User: Which surface does this nanobody cover on its target, a DUF4240 domain-containing protein from Marivirga lumbricoides?

Target: MEDLKERIFKVIEKQVEMKEFENWLYSNVQLSERMDEELILQLYIFNYNQQGVGYEFKTLFLSFFEEREFTDWKIITNLETLSEGCKEPETILADFCDLGYENYPYLTSIGYNKYELEDYAYFNRSREQMINEIQEEASRLLAEIKDWLRTHPGEDLSKFESRTKKIDMIPNNFPENVIKTESTSNKWWEFWK

Starting nanobody: DVQLVESGGGLVQPGGSLRLSCAASGRSIDNYNVGWFRQAPGKAREFVVAIGWYGDTEDAVSLEGRFTISRDNAKNTVYLQINSLRPEDTAVYYCASGRASLYGDLRSPDTYDYWGQGTLVTVSS

The two are predicted to dock like this:
């Protein structure tokens, strides 16, 4: 079941192609024998050829999981992506800013790099230098989380506290007035872009 | 990219022991899941043992604890210790690695993105 959750999240985040997932699903005899479970049934009857298939897949299948499960998974996979030297980190950093404001304050510092990337000439650094710094910060944070998970297996990542103490020291050019507006739908999975 | 090279395979007597090595290059495997799989002639590849990216281990229950995994991050190497070798342990042994993940099944080959070429272990009958 955890392997299925992981694959669904990967499809939602476009780490696995929808067609690859469909082929994997149809070749999986063990899952095909469990169609009495609602999630499994919905995976097999889902229309993988419909318009807007990515949005429909995400909307339907995130409803089967706790918001925390998807959020925690995204934090890890995105930190790993940044630690590998992501050339276009802006979307990840923006998400980390939002999460840092909510329940994941240790993401605030790395997320704030988004604003420096938008105006790198003002900060007298090249974009490549900023990407390398983000990579190093992500690597350091991921290592802290790894060490924490060794002694807190299965715990929510919202309970992790970074020991670096850089989270609150952001330059005054960060717009703290960004207000988190509630979606009119209020479904947690529709919050994720 | 991660490149994996297994070594340490060979011919051994029943009841003996053997240690396989999986040397990684290209990137540190510190934050990677690493697993050992094996494939006997004419059979499907099967899970042997794995160590997760934050240190958790899993082994195949059918192997009765005879297979132990360890990691040496300083050498960027993972080891497989095989004890009480039996003729049915004859197989090509593969090292595999995959990115950190909260929910990946360490027993599933689909968790692993990079695979070594394999090293042959032959247990005389």
């Amino acid at each position: 079941m955890e392997d299925l959750k992981e694959r669904i999240f990967k499809v939602i985040e476009k780490q696995v192609e929808m067609k690859e997932f469909e082929n994997w699903l149809y070749s999986n005899v063990q899952l095909s024998e469990r169609m009495d479970e609602e999630l499994i049934l919905q995976l097999y009857i889902f229309n993988y050829n419909q318009q807007g298939v990515g949005y429909e897949f995400k909307t339907l299948f995130l409803s089967f999981f706790e918001e925390r499960e998807f959020t925690d998974w995204k934090i890890i996979t995105n930190l790993e992506t940044l630690s590998e030297g992501c050339k276009e980190p802006e979307t990840i950093l923006a998400d980390f800013c939002d999460l840092g404001y909510e329940n994941y304050p240790y993401l605030t510092s790395i997320g704030y790099n988004k604003y420096e990337l938008e105006d790198y000439a003002y900060f007298n650094r090249s974009r490549e230098q900023m990407i390398n710094e983000i990579q190093e910060e992500a690597s350091r944070l991921l290592a802290e989380i790894k060490d924490w998970l060794r002694t807190h297996p299965g715990e929510d990542l919202s309970k992790f506290e970074s020991r670096t103490k850089k989270i609150d020291m952001i330059p005054n050019n960060f717009p703290e007035n960004v207000i988190k507006t509630e979606s009119t739908s209020n479904k947690w999975w529709e919050f994720w872009k | 990219d991660v490149q994996l090279v297994e070594s340490g395979g060979g011919l051994v007597q029943p009841g003996g022991s053997l240690r396989l090595s999986c040397a990684a290059s290209g990137r540190s495997i510190d934050n990677y899941n690493v697993g050992w799989f094996r494939q006997a002639p004419g059979k499907a590849r099967e899970f042997v043992v794995a160590i997760g990216w934050y240190g958790d281990t899993e082994d195949a229950v059918s192997l009765e604890g005879r297979f132990t995994i360890s990691r040496d991050n300083a050498k960027n190497t993972v080891y497989l210790q095989i004890n009480s070798l039996r003729p049915e342990d004859t197989a090509v042994y593969y090292c595999a690695s995959g990115r950190a993940s909260l929910y990946g099944d360490l027993r599933s080959p689909d968790t692993y993105d990079y695979w070594g070429q394999g090293t042959l272990v032959t247990v005389s009958s």

Expert: It covers a helical surface, with acidic E6, E80 and E84, hydrophobic W73, I76, L142 and L149, and basic K146 and R150. All structures and binding outcomes here are computed, not measured.

User: If the binder takes N33→Y, does binding suffer?

Expert: Yes, predicted binding suffers badly. Binder N33 in CDR1 has no stable target contact, so lost contacts don't explain why this candidate cannot be placed reliably.

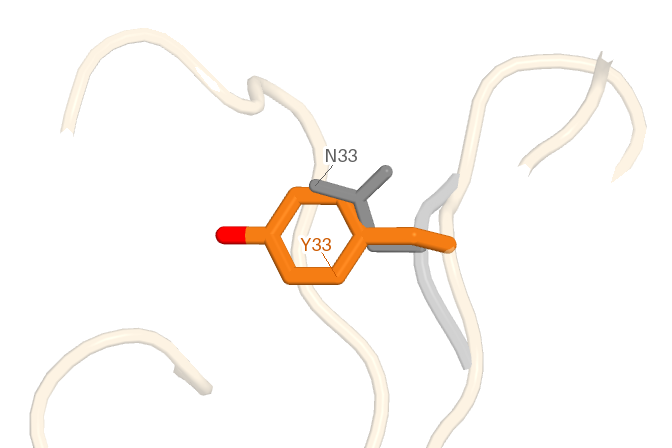
N33→Y overlaid on the baseline pose, old side chain gray and new orange, with no target residue (otherwise blue) near enough to show. Only one of the repeated predictions is pictured each time, with dashes for its possible hydrogen bonds; the text follows the consensus of the predictions, so the two can differ.

User: Might S101→R bind more poorly?

Expert: Yes, far poorer binding is expected. Binder S101 in CDR3 hydrogen-bonds to target E6, while arginine leaves the pose uncertain, perhaps for lack of room.

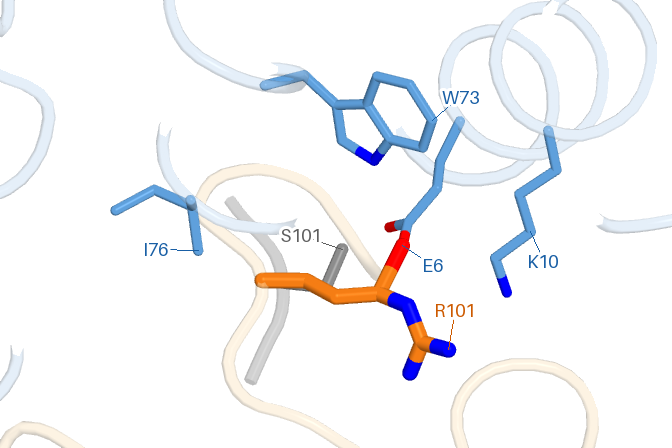
S101→R with target E6, K10, W73 and I76.

User: Would Y103→F + D110→W strengthen the grip?

Expert: No, the modelled grip weakens. In CDR3, F103 keeps most of tyrosine's packing but loses hydrogen bonds to target E6 and the E69 backbone. W110 lies against target R7 and W24, without aspartate's salt bridge and hydrogen bond. Either polar loss could matter.

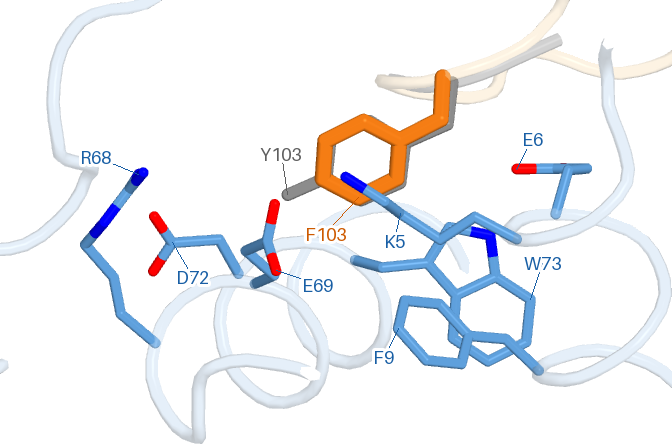
Y103→F with target K5, E6, F9, E69 and W73.

User: Is N31→W + R99→F harmful or helpful?

Expert: Very harmful in the prediction, with no dependable pose. Binder N31 in CDR1 hydrogen-bonds to target K146, and R99 in CDR3 pairs with target E80 and E84. Phenylalanine cannot form those salt bridges, though either edit may be responsible.

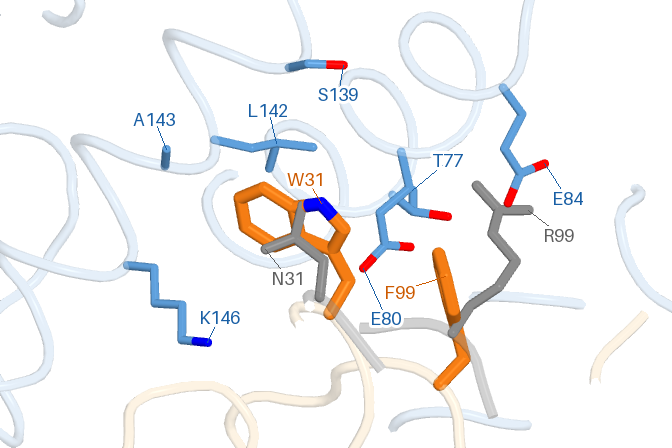
N31→W + R99→F with target E80, E84, L142 and K146.

User: Does R27→E reduce affinity?

Expert: Yes, predicted affinity drops. This CDR1 edit turns a salt bridge with target E84 into two neighboring negative charges. Repulsion probably outweighs a new hydrogen bond from binder G104's backbone to target E6.

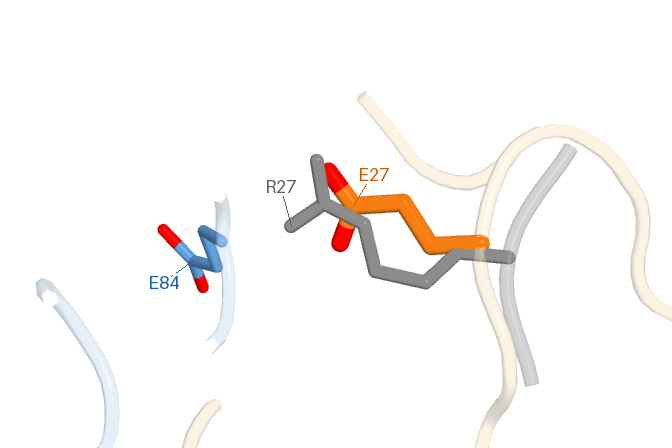
R27→E with target E84.

User: Is S101→L predicted to be the better binder?

Expert: No, it is predicted to be far worse, and its placement is unresolved. Leucine cannot reproduce serine's hydrogen bond to target E6. Together with arginine's result, this suggests the position needs something small.

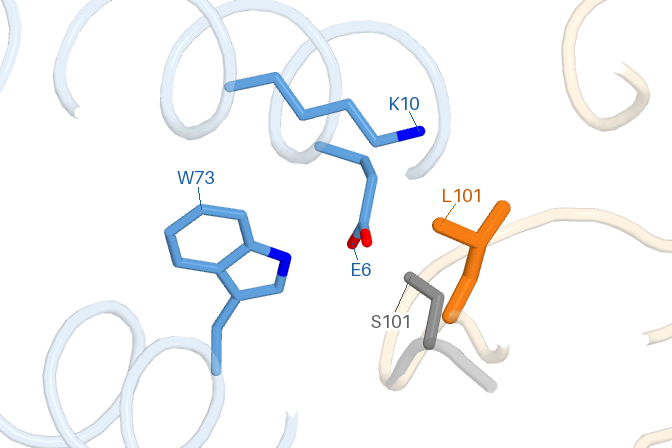
S101→L with target E6, K10 and W73.

User: With R99→L + A100→S, would binding suffer?

Expert: Yes, severely, according to the prediction, and no convincing pose emerges. Binder R99 engages target T77, E80, T81 and E84, while A100's backbone bonds to target E80. Losing arginine's polar network is a plausible cause, but neither edit is isolated.

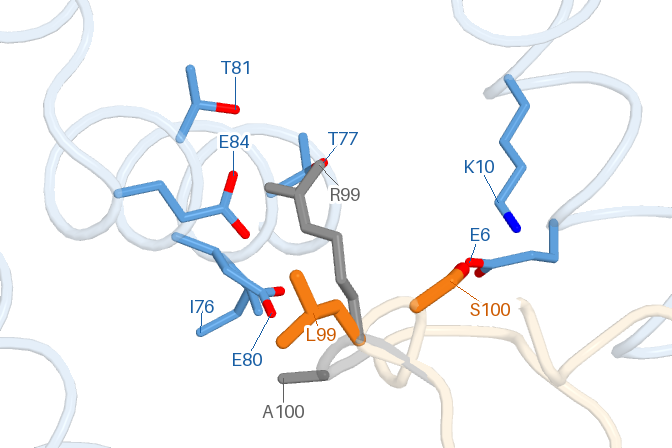
R99→L + A100→S overlaid on the baseline pose, with target T77, E80, T81 and E84.

User: Should I expect poorer binding from D30→W + Y54→D?

Expert: Yes, much poorer binding is expected. Binder D30 in CDR1 pairs with target K146, and Y54 in CDR2 rests against target K146 and L149. The candidate's pose is too uncertain to show what replaces these contacts.

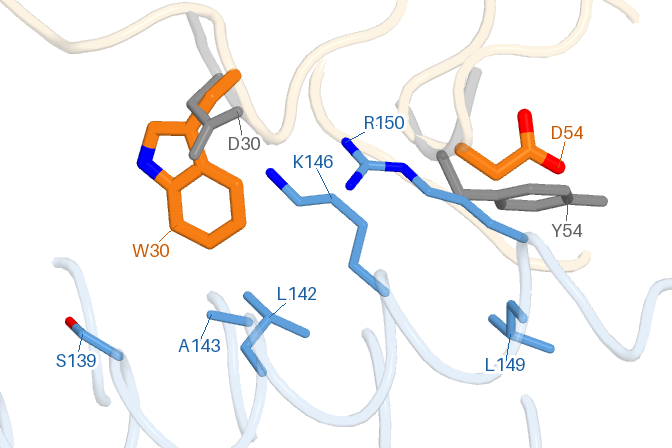
D30→W + Y54→D overlaid on the baseline pose, with target K146, L149 and R150.

User: Would Y54→T tighten the binder's hold?

Expert: Yes, predicted binding strengthens, and this candidate replaces the start as the baseline. Threonine keeps the packing against target K146 and L149 and the backbone hydrogen bond to R150, so the ring seems dispensable. Binder Y32 and R99 gain hydrogen bonds to target E84 and T77, respectively, which may explain the improvement.

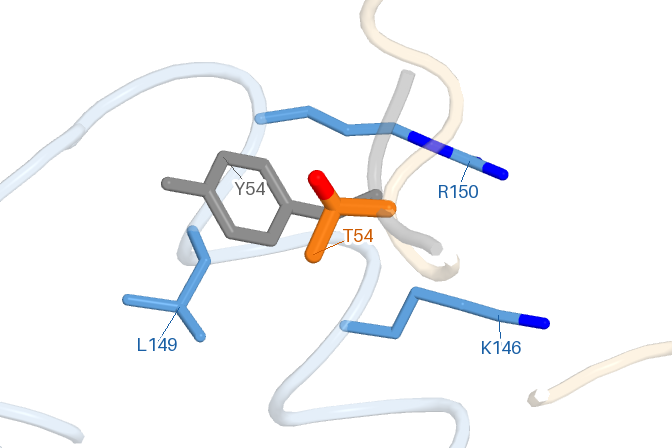
Y54→T with target K146, L149 and R150.

User: Does Y32→H + G55→D harm or help the complex?

Expert: It is predicted to help, and both edits join the baseline. In CDR1, H32 keeps tyrosine's hydrogen bond to target E84 and adds bonding and packing with E80. In CDR2, D55 forms a salt bridge with target R150 where glycine has no lasting contact. Either gain could offset binder R27's lost packing against target E84.

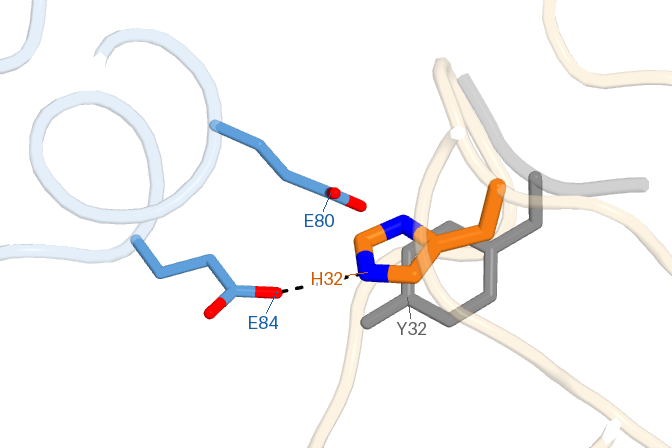
Y32→H with target E80 and E84.

User: Does S101→H + Y103→P lower affinity?

Expert: Yes, computed affinity falls sharply, with no trustworthy pose. In the baseline, S101 touches target E6 and Y103 nestles among target E2, K5, F9, E69 and W73. Histidine may crowd the site, while proline removes the aromatic ring and could distort the loop.

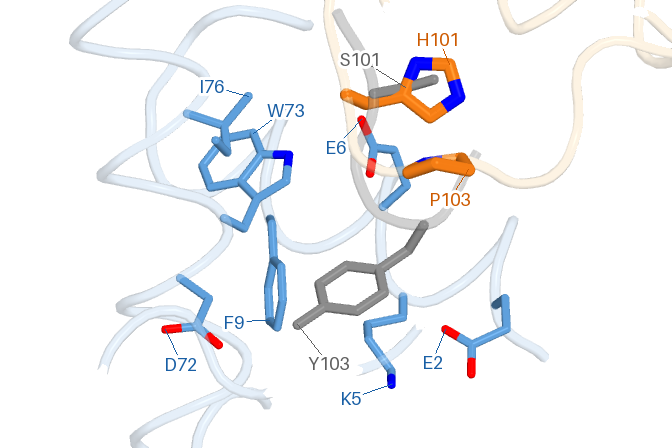
S101→H + Y103→P overlaid on the baseline pose, with target K5, E6, F9 and W73.

User: Is D30→S + Y103→R predicted to bind better?

Expert: No, it is predicted to bind far worse. Binder S30 trades a salt bridge with target K146 for a backbone hydrogen bond, and R103 holds none of tyrosine's contacts, plausibly the larger loss. Binder T54 also loses its packing against target K146, although binder S108 gains a hydrogen bond to target D3.

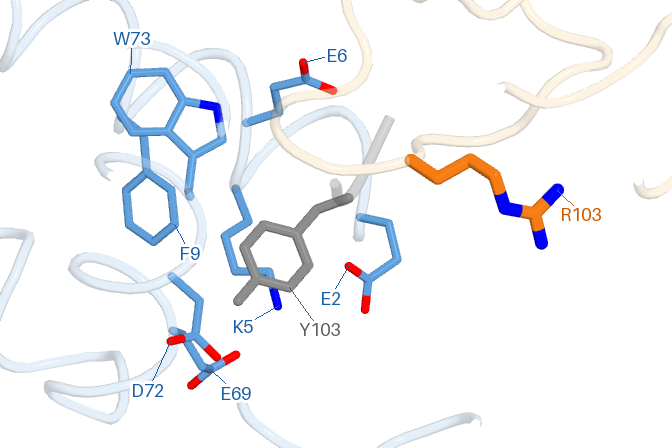
Y103→R with target K5, F9, E69 and W73.

User: Would binding suffer under L102→F?

Expert: Yes, modelled binding suffers. In CDR3, phenylalanine retains leucine's packing against target D72, W73 and I76, reaches L157 and adds a backbone hydrogen bond to target E6. These contacts don't explain the decline.

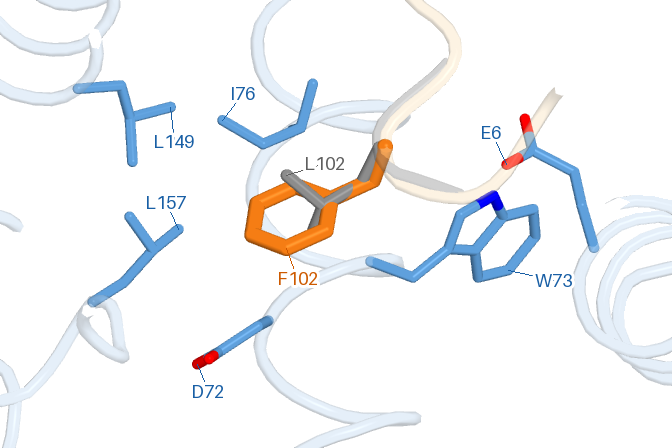
L102→F with target D72, W73, I76 and L157.

User: Might N31→F bind less well?

Expert: No, it is expected to bind better, and it becomes the baseline. Asparagine touches target L142 and hydrogen-bonds to K146, whereas phenylalanine spreads across S139, L142, A143 and K146. Covering more nonpolar surface probably helps. Meanwhile, binder R27 regains packing against target E84, and binder R99 loses its salt bridge to target E80.

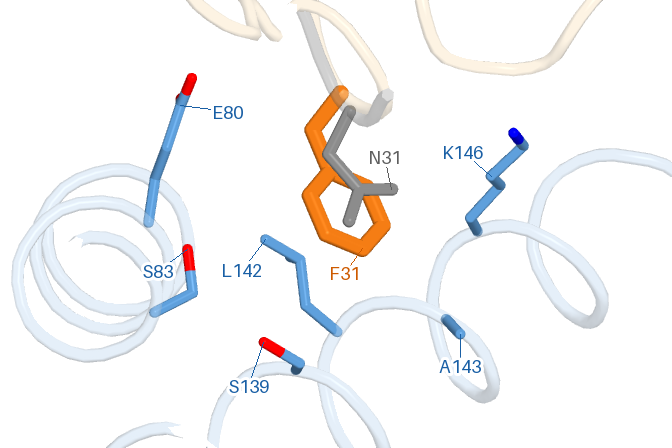
N31→F with target S139, L142, A143 and K146.

User: Would S108→G strengthen the grip?

Expert: No, predicted binding stays roughly level, so the baseline stands. Binder S108 in CDR3 only grazes target D3 and glycine makes no persistent contact, so little seems at stake.

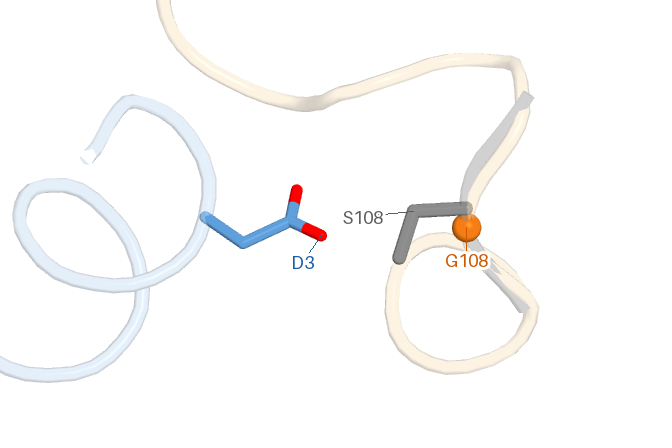
S108→G with target D3.

User: Is D105→N harmful or helpful?

Expert: Neither; it is predicted to be about neutral and is not kept. In CDR3, asparagine preserves packing against target D3 and removes a like-charge pairing, while binder G104's backbone gains a hydrogen bond to target E6. That repulsion apparently costs little.

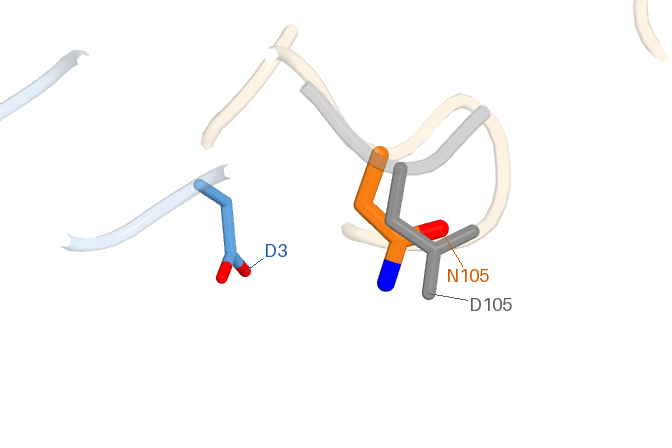
D105→N with target D3.

User: Does F31→T + D55→Y reduce affinity?

Expert: Yes, predicted affinity decreases greatly. Binder T31 still touches target A143 and K146 but loses S139 and L142. Binder Y55 merely brushes target R150, giving up salt bridges to K146 and R150. Other contacts shift too, and new salt bridges from binder R27, D30 and D56 apparently cannot compensate.

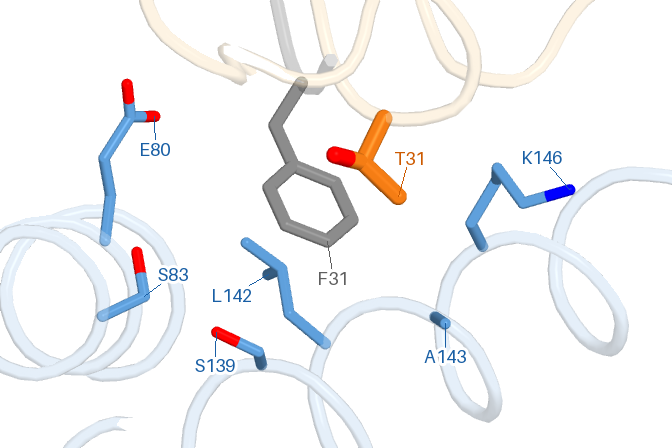
F31→T with target S139, L142, A143 and K146.

User: Is R27→Y predicted to be the better binder?

Expert: No, it is predicted to be comparable, and the baseline keeps arginine. Tyrosine gives up the packing and salt bridge with target E84, while the backbones of binder L102 and G104 gain hydrogen bonds to target E6. That bridge seems expendable, which supports repulsion as glutamate's problem here.

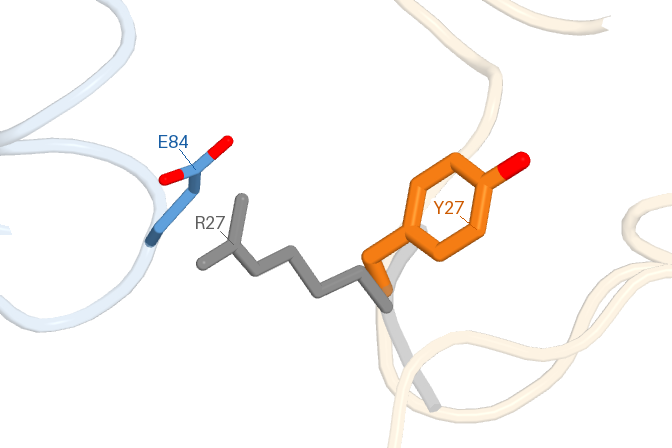
R27→Y with target E84.

User: Which design comes out best overall?

Expert: The one carrying N31→F + Y32→H + Y54→T + G55→D, which has a confidently modelled interface and is predicted to bind far better than the start.

Final nanobody: DVQLVESGGGLVQPGGSLRLSCAASGRSIDFHNVGWFRQAPGKAREFVVAIGWTDDTEDAVSLEGRFTISRDNAKNTVYLQINSLRPEDTAVYYCASGRASLYGDLRSPDTYDYWGQGTLVTVSS

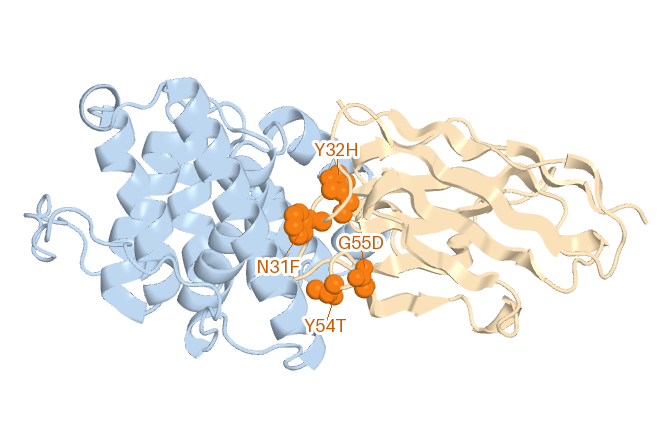
The whole final complex, target pale blue and binder pale orange, with side chains that differ from the start as orange spheres.

User: What does this target want from a binder?

Expert: The predictions favor hydrophobic packing bordered by complementary polar groups. Binder F31 and W53 supply aromatic rings around target L142 and K146, with compact threonine preferred to tyrosine at binder position 54. Hydrogen-bonding H32 and acidic D55, favored as a pair, meet target E80 and basic K146 and R150, respectively.

In CDR3, they favor keeping arginine at 99 for target T77, T81 and E84, small serine at 101, leucine at 102 against target I76, and tyrosine at 103 against target F9 and W73. The support for positions 99 and 103 comes from contacts and combined edits only.

On the binder, the predictions argue against bulk at 101, tyrosine at 33, phenylalanine at 102, and a negative charge at 27 beside target E84.